# Nanobody substitutions against an acyl carrier protein

The target is an acyl carrier protein from Actinomycetes.

Target sequence: MPESTTGLRERVTGIISDQFDVPSERIRPEATFADLDLDSLALIELAAVLEEELDVQVTDQSVTMNDTLGKVLELLEAKGAAS

Starting nanobody (the binder), numbered sequentially along its chain: QVQLQESGGGSVQAGGSLRLSCVASGSTFSPDIMDWYRQAPGKQRELVAGITSSGFAAYGDFVKGRFTISRDNAKNTVYLQMDSLKPEDTAVYYCAARFPVGRGRFEAYWGHGTQVTVSS

Here is the predicted structure of the unmutated complex.
């Protein structure tokens, strides 16, 4: 149980925090990427890093700055990023 | 040495369409990200669209569904389909290819740009 969905959120939070120097407490599922001061380039770069780090593909999807971290987590889970 | 070659620019009437292409060569690896940027006279260069090797795409707010980015990984080629063009879309459009350099950072290589002119 602790290694499944919760582990994915923690990994993604760590990646975002490291990549963009965003405090972890701001990185919550209901936050939009705009709320974290991330732009469209940051989203593209984030997607590339997540695909490599989590060994998944987020094909045929698009995300905007107004989408939430929760949406990204759902997309990653649907692509088999969960254990 | 990575090289990028844009094509497909030109002049079109407002409401028309253009399709831009860009091929990246000179690397044994496909770029993680390929992008289109544009720069109009007197304005800052701005992101139009970007796409990862898996097909994840993001668009600049001004696009509003009018442009579509796609890529062919086998050819290291990115495309930008531009529909419903407006005079404010007039700009030089640049292709970029981004390769990882660690810790979530990327090094970008740029093309020479292709002119798009939209007449009212």
């Amino acid at each position: 149980m602790p290694e499944s969905t919760t582990g994915l959120r923690e990994r993604v939070t760590g990646i975002i925090s490291d990549q963009f120097d965003v405090p972890s407490e701001r990185i919550r599922p209901e936050a939009t990427f705009a709320d974290l001061d991330l732009d469209s380039l940051a989203l593209i770069e984030l997607a590339a890093v997540l695909e490599e780090e989590l060994d998944v593909q987020v094909t045929d999807q698009s995300v905007t700055m107004n989408d939430t971290l929760g949406k990204v987590l759902e997309l990653l889970e649907a692509k088999g990023a969960a254990s | 040495q990575v090289q990028l070659q844009e094509s497909g620019g030109g002049s079109v009437q407002a409401g028309g369409s253009l399709r831009l292409s860009c091929v990246a060569s000179g690397s044994t690896f496909s770029p993680d990200i390929m992008d289109w940027y544009r720069q109009a006279p007197g304005k800052q260069r701005e992101l139009v669209a970007g796409i990862t090797s898996s097909g994840f795409a993001a668009y600049g707010d001004f696009v509003k569904g009018r442009f579509t980015i796609s890529r062919d990984n086998a050819k290291n080629t990115v495309y930008l389909q531009m529909d419903s063009l407006k005079p404010e879309d007039t700009a030089v459009y640049y292709c970029a290819a981004r390769f990882p350099v660690g810790r979530g950072r990327f090094e970008a290589y740029w093309g020479h740009g292709t002119q798009v002119t939209v007449s009212s």

All structures here are predicted, and every binding outcome is computed from them rather than measured.

## 1. F106N

The CDR3 substitution F106N is predicted to weaken binding. In the starting design, the phenylalanine lies against E45, A48 and V49 on a target helix. With asparagine, the nanobody cannot be placed on the target with confidence. A small polar amide is probably a poor replacement for a broad nonpolar ring here, and F106 stays.

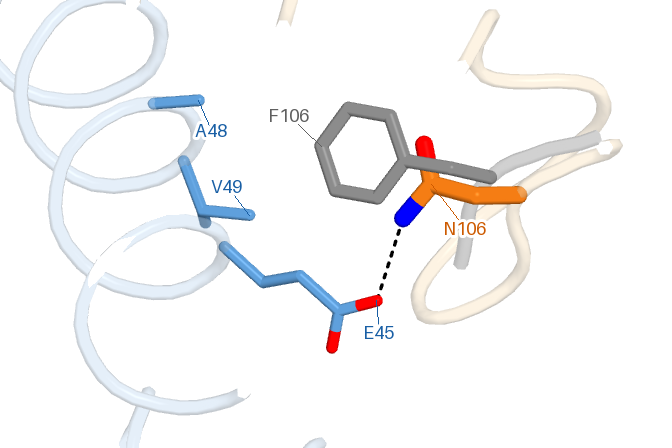
F106N near target E45, A48 and V49, with the old side chain in gray, the new one in orange and target residues in blue. Throughout, dashed lines are the polar contacts of just the one model drawn; only those that persist from model to model count as bonds in the text.

## 2. S54T/A57S

Computed binding is essentially unchanged by S54T/A57S, both in CDR2. Threonine keeps the serine's hydrogen bond to target E51 and its contact with Q57, while also resting against E51. At binder position 57, the backbone hydrogen bond to target Q61 is joined by one to V63. These additions bring no net gain, so the starting sequence remains the working design.

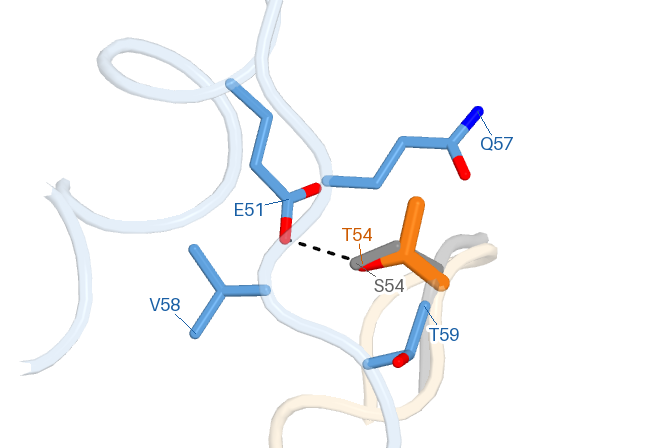
S54T with target E51, Q57, V58 and T59.

## 3. F106H

With F106H, computed binding goes down. Histidine only grazes target A48 and V49 and loses the phenylalanine's contact with E45. Nearby, binder G104 loses its backbone hydrogen bond to target Q19. A ring alone appears insufficient, perhaps because histidine is smaller and more polar. The candidate is dropped.

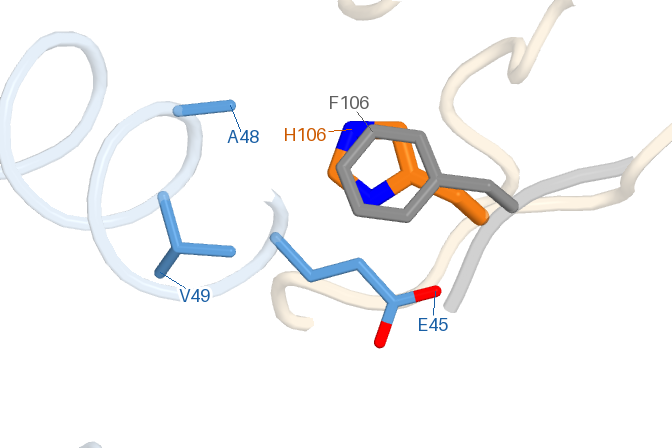
F106H beside target E45, A48 and V49.

## 4. A57E

A57E is predicted to be harmless, though no better. The alanine's backbone hydrogen bond to target Q61 disappears, and glutamate makes only glancing contact with Q61, S62 and V63. The position seems able to accept a longer, charged side chain that engages this loop very little. The working design is unchanged.

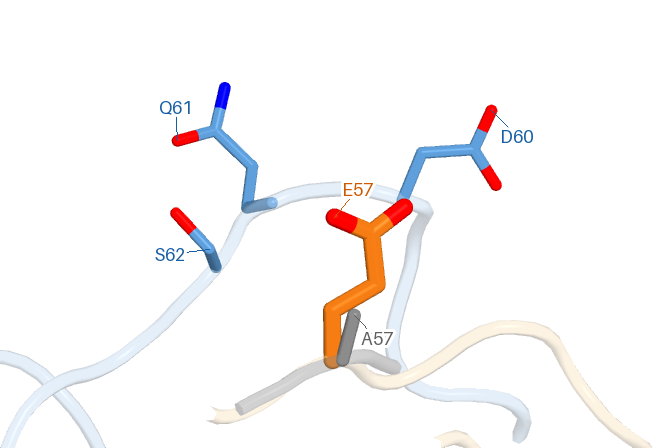
A57E next to target D60, Q61 and S62.

## 5. F56V/A57Y

The candidate carrying F56V/A57Y in CDR2 is predicted to bind more tightly. Valine retains the phenylalanine's nonpolar contacts with target A47, V58 and V63 but gives up Q61. Tyrosine lies along target D60, Q61 and S62, and its backbone bonds to V63 as well as Q61. Binder S54 also gains a hydrogen bond to the backbone of target V58, and binder G55 forms a backbone bond with Q61.

CDR2 seems to fit more closely along the target loop, although this candidate cannot divide the credit between its substitutions. Both enter the working design.

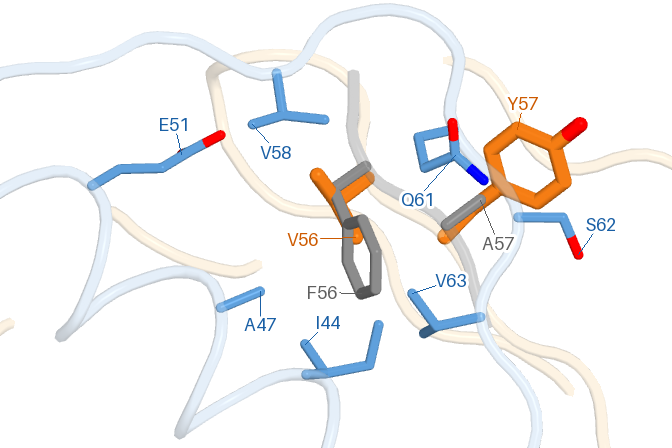
F56V/A57Y among target I44, A47, E51, V58, Q61, S62 and V63.

## 6. Y59F

Y59F, in CDR2, is predicted to be tolerated, with no real change in binding. The tyrosine of the working design only brushes target S40, whereas phenylalanine is modelled with a backbone hydrogen bond to it. A backbone bond needs no side-chain hydroxyl, which may be why that group is dispensable. Y59 is retained.

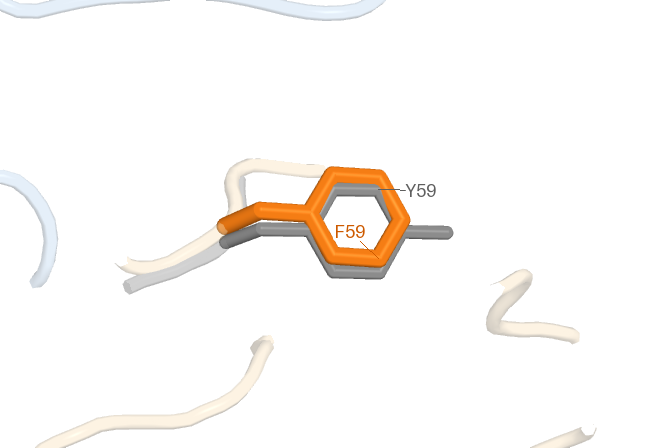
Y59F, with no target residue near enough to be drawn.

## 7. I33M

In CDR1, I33M is predicted to be very damaging. Methionine touches the same target residues as isoleucine: I44, E45 and A48. However, binder T52 loses contact with target A48, and binder S54 loses its bond to the V58 backbone. The compact, branched isoleucine may fit this helix in a way that a longer, flexible chain cannot, so equal greasiness is no guarantee. I33 stays.

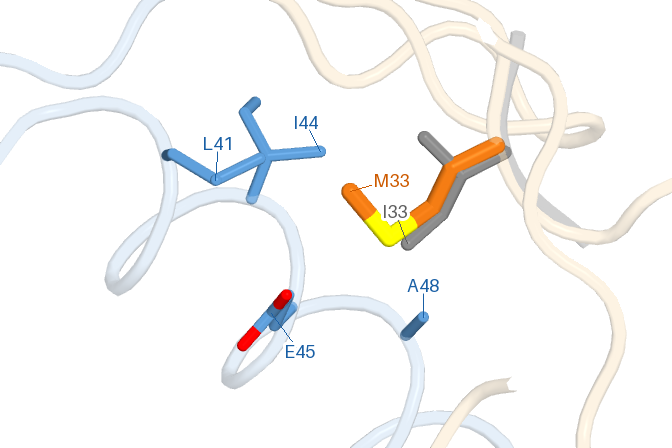
I33M against target L41, I44, E45 and A48.

## 8. D32N/I33M

Computed binding falls steeply with D32N/I33M. Before the change, binder D32 sits near the similarly charged target E52, and I33 rests on I44, E45 and A48. Afterwards, the complex has no reliable predicted arrangement. I33M alone could account for a large loss, and neutralizing its neighbor offers no rescue. Neither substitution is kept.

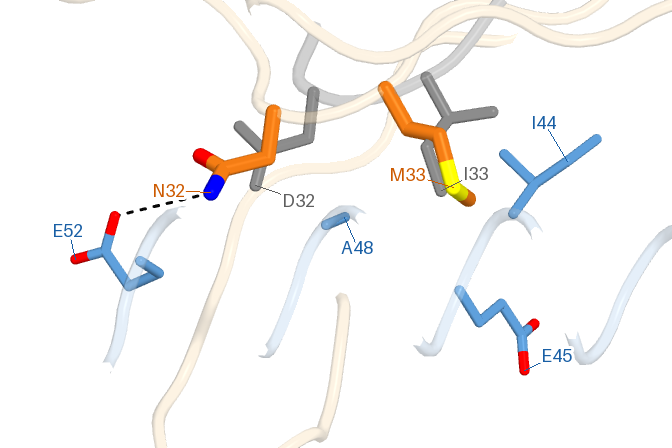
D32N/I33M with target I44, E45, A48 and E52.

## 9. D32N

On its own, D32N is expected to hurt binding. Asparagine removes the negative charge near target E52 and makes only marginal contact with it. Relieving a repulsion would ordinarily seem useful, so the contacts do not explain this result. The working design keeps D32.

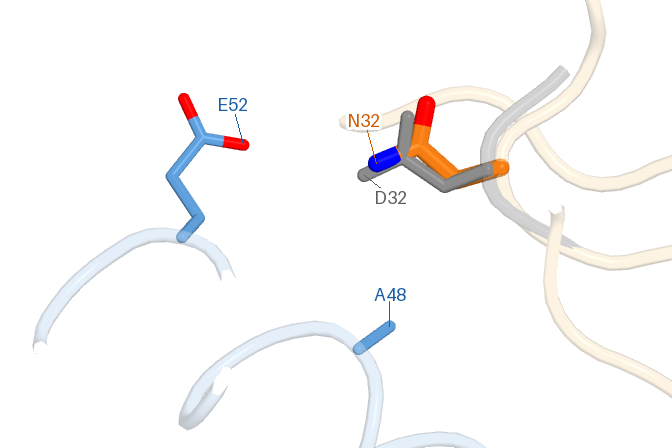
D32N near target A48 and E52.

## 10. S54T

S54T alone leaves computed binding about where it was. Both serine and threonine form hydrogen bonds with target E51 and the backbone of V58, and threonine additionally leans on E51 and Q57. The shared hydroxyl is probably the useful feature, with the extra methyl contributing little. Serine remains.

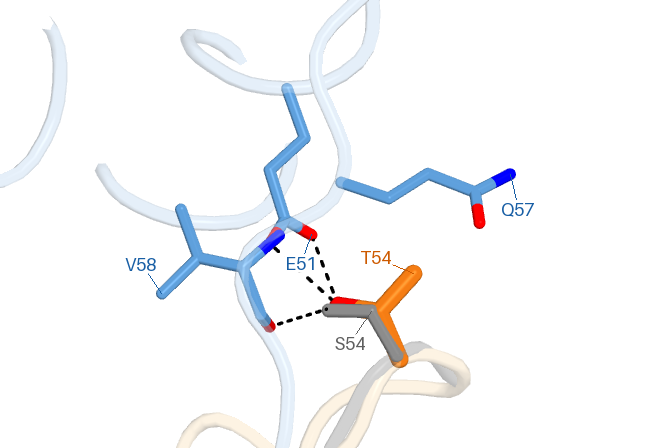
S54T beside target E51, Q57 and V58.

## 11. T52R

With T52R in CDR2, the nanobody is predicted to bind much more weakly. Threonine sits against target A48, while the arginine candidate yields no trustworthy binding geometry. A positive charge might seem suited to such an acidic target, but there is probably too little room for arginine this close to the helix. The candidate is discarded.

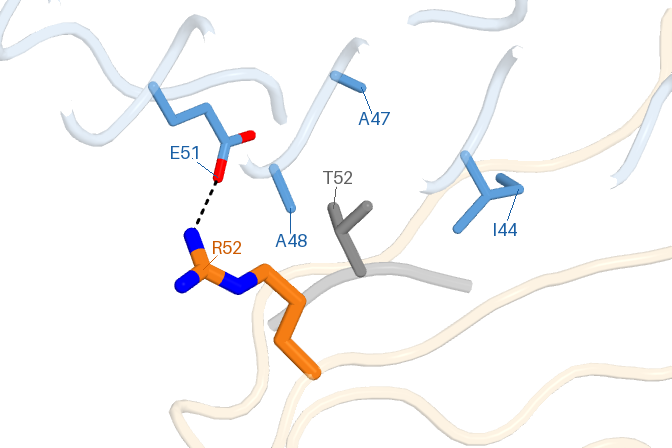
T52R with target I44, A47, A48 and E51.

## 12. I33A

I33A is predicted to be severely harmful. Alanine lacks the carbons that isoleucine lays against target I44, E45 and A48, and the nanobody's position becomes uncertain. Since both shortening and lengthening this side chain are costly, the site appears to depend on isoleucine's particular size and shape. It is kept.

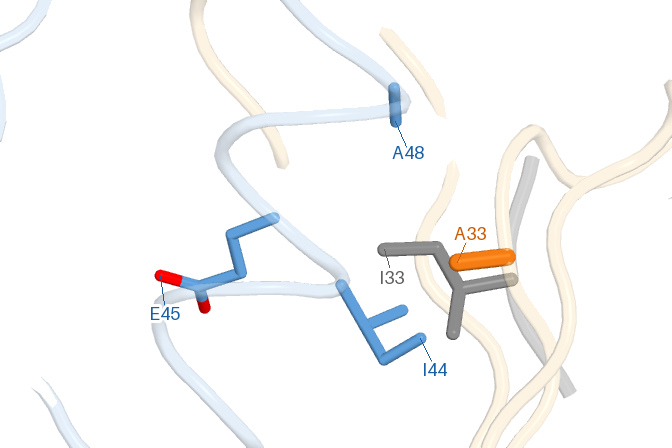
I33A facing target I44, E45 and A48.

## 13. V56L

Computed binding drops sharply with V56L. Leucine reaches target A47, V58 and V63 just as valine does, but hydrogen bonds are lost from binder S54 to the V58 backbone and from binder G55 to the Q61 backbone. Both had appeared with F56V/A57Y. The larger side chain may hold CDR2 away from the target loop, and valine stays in the working design.

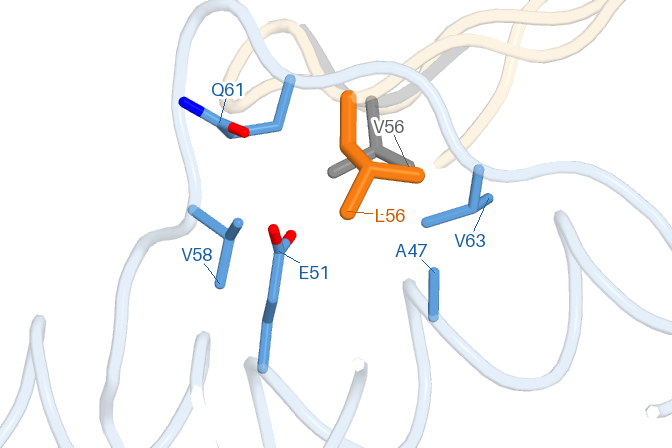
V56L among target A47, E51, V58, Q61 and V63.

## 14. P100L

P100L, in CDR3, is predicted to be advantageous. Proline makes no consistent contact with the target, whereas leucine settles against V49 and E52. The surrounding contacts shift as well. Binder R98 trades target L41 for contact and a salt bridge with E45, and binder R103 reaches target I15. Meanwhile, binder G104 loses its bond to Q19 and binder F106 leaves V49.

The gain may come from leucine covering nonpolar surface, from freeing the backbone of proline's constraint, or from both. P100L is carried forward.

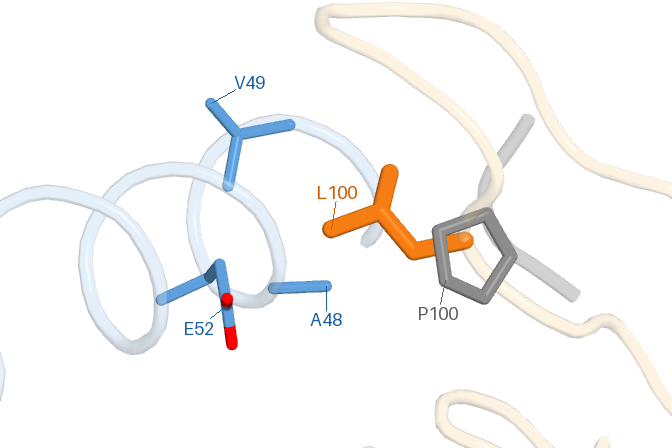
P100L next to target A48, V49 and E52.

## 15. I33M

In the working design that now contains L100, I33M is predicted to weaken binding greatly. Methionine still meets target I44, E45 and A48, as isoleucine does, and no contact changes elsewhere to explain the loss. A poorer fit against the same residues is a plausible cause. I33 is retained.

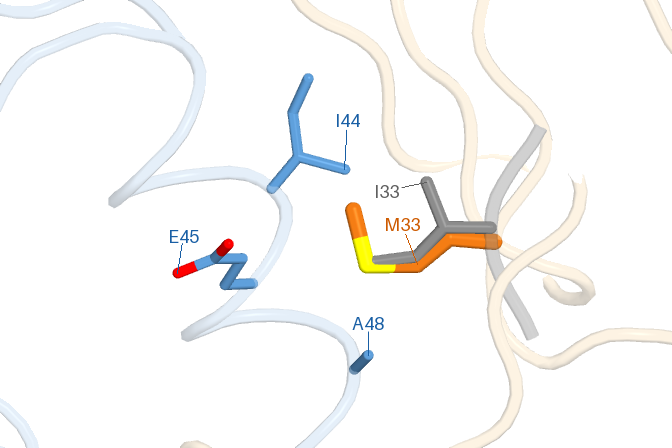
I33M alongside target I44, E45 and A48.

## 16. S53Y

Computed binding goes up with S53Y in CDR2. The serine has no stable target contact, and tyrosine only skims E51. The clearer change is next door, where binder T52 gains contact with target A47 and E51 and forms a hydrogen bond to E51. Tyrosine may therefore act indirectly, by seating its neighbor better on the helix. It joins the working design.

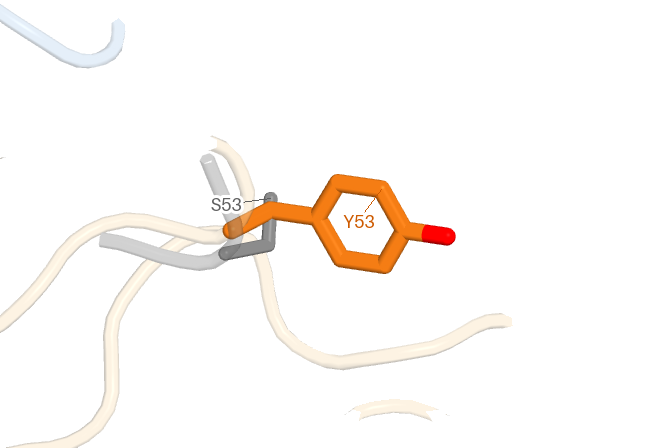
S53Y, with no target residue close enough to appear.

## 17. Y57A

Restoring alanine with Y57A is expected to hurt binding substantially. Tyrosine covers target D60, Q61 and S62 and bonds through its backbone to Q61 and V63. Alanine loses those bonds and makes only faint contact with I44, Q61, S62 and V63. Binder G55 also loses its backbone bonds to D60 and Q61, and a new contact between binder A58 and target S40 does not compensate.

This reversal isolates the tyrosine's value in the current design, where the ring probably helps hold the two backbones together. Y57 stays.

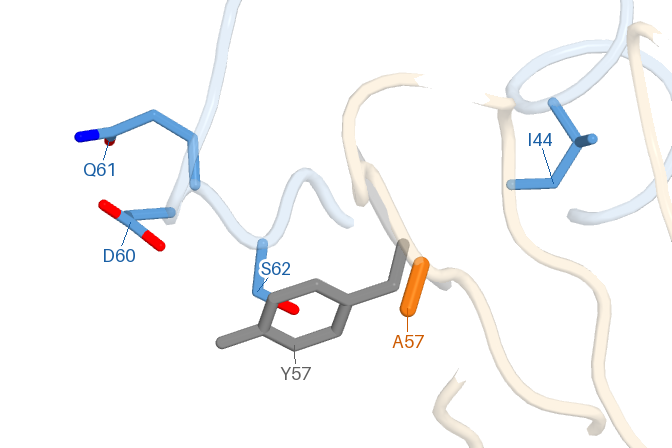
Y57A near target I44, D60, Q61 and S62.

## 18. S54T/V56F

The S54T/V56F candidate is predicted to bind far more weakly. Threonine keeps the serine's bond to target E51 and contact with Q57, and adds contact with E51 and V58 plus hydrogen bonds to the backbones of V58 and T59. Phenylalanine touches target Q61 in addition to the valine's partners, A47, V58 and V63.

These richer contacts do not explain the decline. Because S54T was neutral earlier and V56L was costly, bulk at binder position 56 is the likelier cause, though V56F is not tested alone. Neither substitution is adopted.

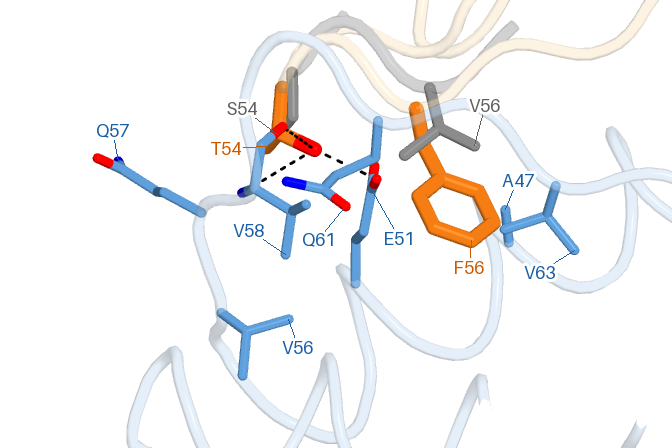
S54T/V56F with target A47, E51, V56, Q57, V58, Q61 and V63.

## 19. F106L

F106L is predicted to be harmful. Phenylalanine spans target E45 and A48, while leucine reaches only E45. Binder L100 picks up A48, but binder T52 no longer rests against E51, binder R103 loses its packing against I15 and D18, and binder D32 comes close to the like charge of E52. Nonpolar character alone seems insufficient without the broad ring, so F106 remains.

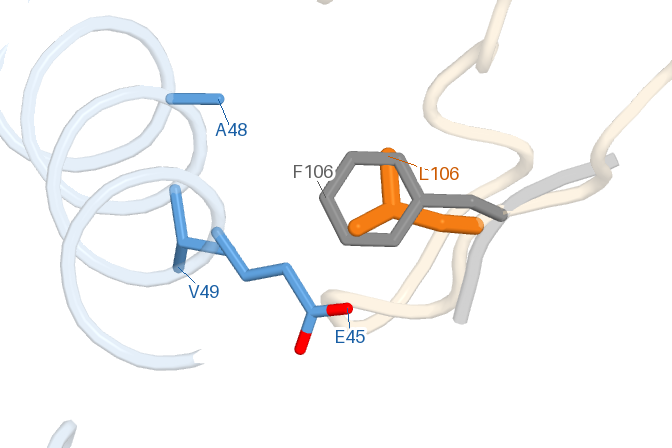
F106L against target E45, A48 and V49.

## What the target wants from a binder

The best design is candidate 16, which carries S53Y/F56V/A57Y/P100L. It is predicted to bind much more tightly than the starting nanobody, with a confidently modelled interface.

Final sequence: QVQLQESGGGSVQAGGSLRLSCVASGSTFSPDIMDWYRQAPGKQRELVAGITYSGVYAYGDFVKGRFTISRDNAKNTVYLQMDSLKPEDTAVYYCAARFLVGRGRFEAYWGHGTQVTVSS

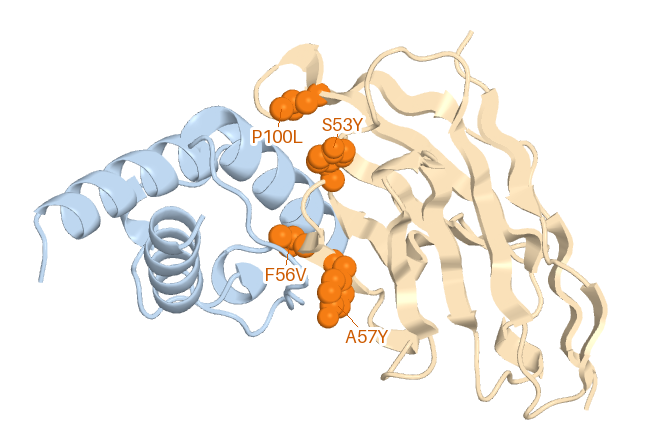
The whole final complex, with the target in pale blue, the binder in pale orange and side chains that differ from the start as orange spheres.

Along the target helix bearing I44, E45, A48 and V49, the predictions favor nonpolar side chains of closely matched shape: isoleucine at binder position 33, leucine at 100 and phenylalanine at 106. Binder T52 fits against the same helix and bonds to E51, apparently helped by tyrosine at 53.

At the target loop from Q57 to V63, they favor a compact valine at binder position 56 and tyrosine at 57, with backbone hydrogen bonds from G55 and Y57. Position 54 accepts either serine or threonine, each offering a hydroxyl to target E51. In the final model, binder R98 forms a salt bridge with target E45, binder R103 pairs with D18 and E53, and framework L47 covers target S40 and L41, although none of these binder positions was varied.

The predictions argue against methionine or alanine at binder position 33, arginine at 52, larger side chains at 56, a return to alanine at 57, and asparagine, histidine or leucine at 106. They also favor keeping D32 despite the target's acidity. For this target, shape and backbone pairing appear to be better guides to computed binding than added contacts or simple charge matching.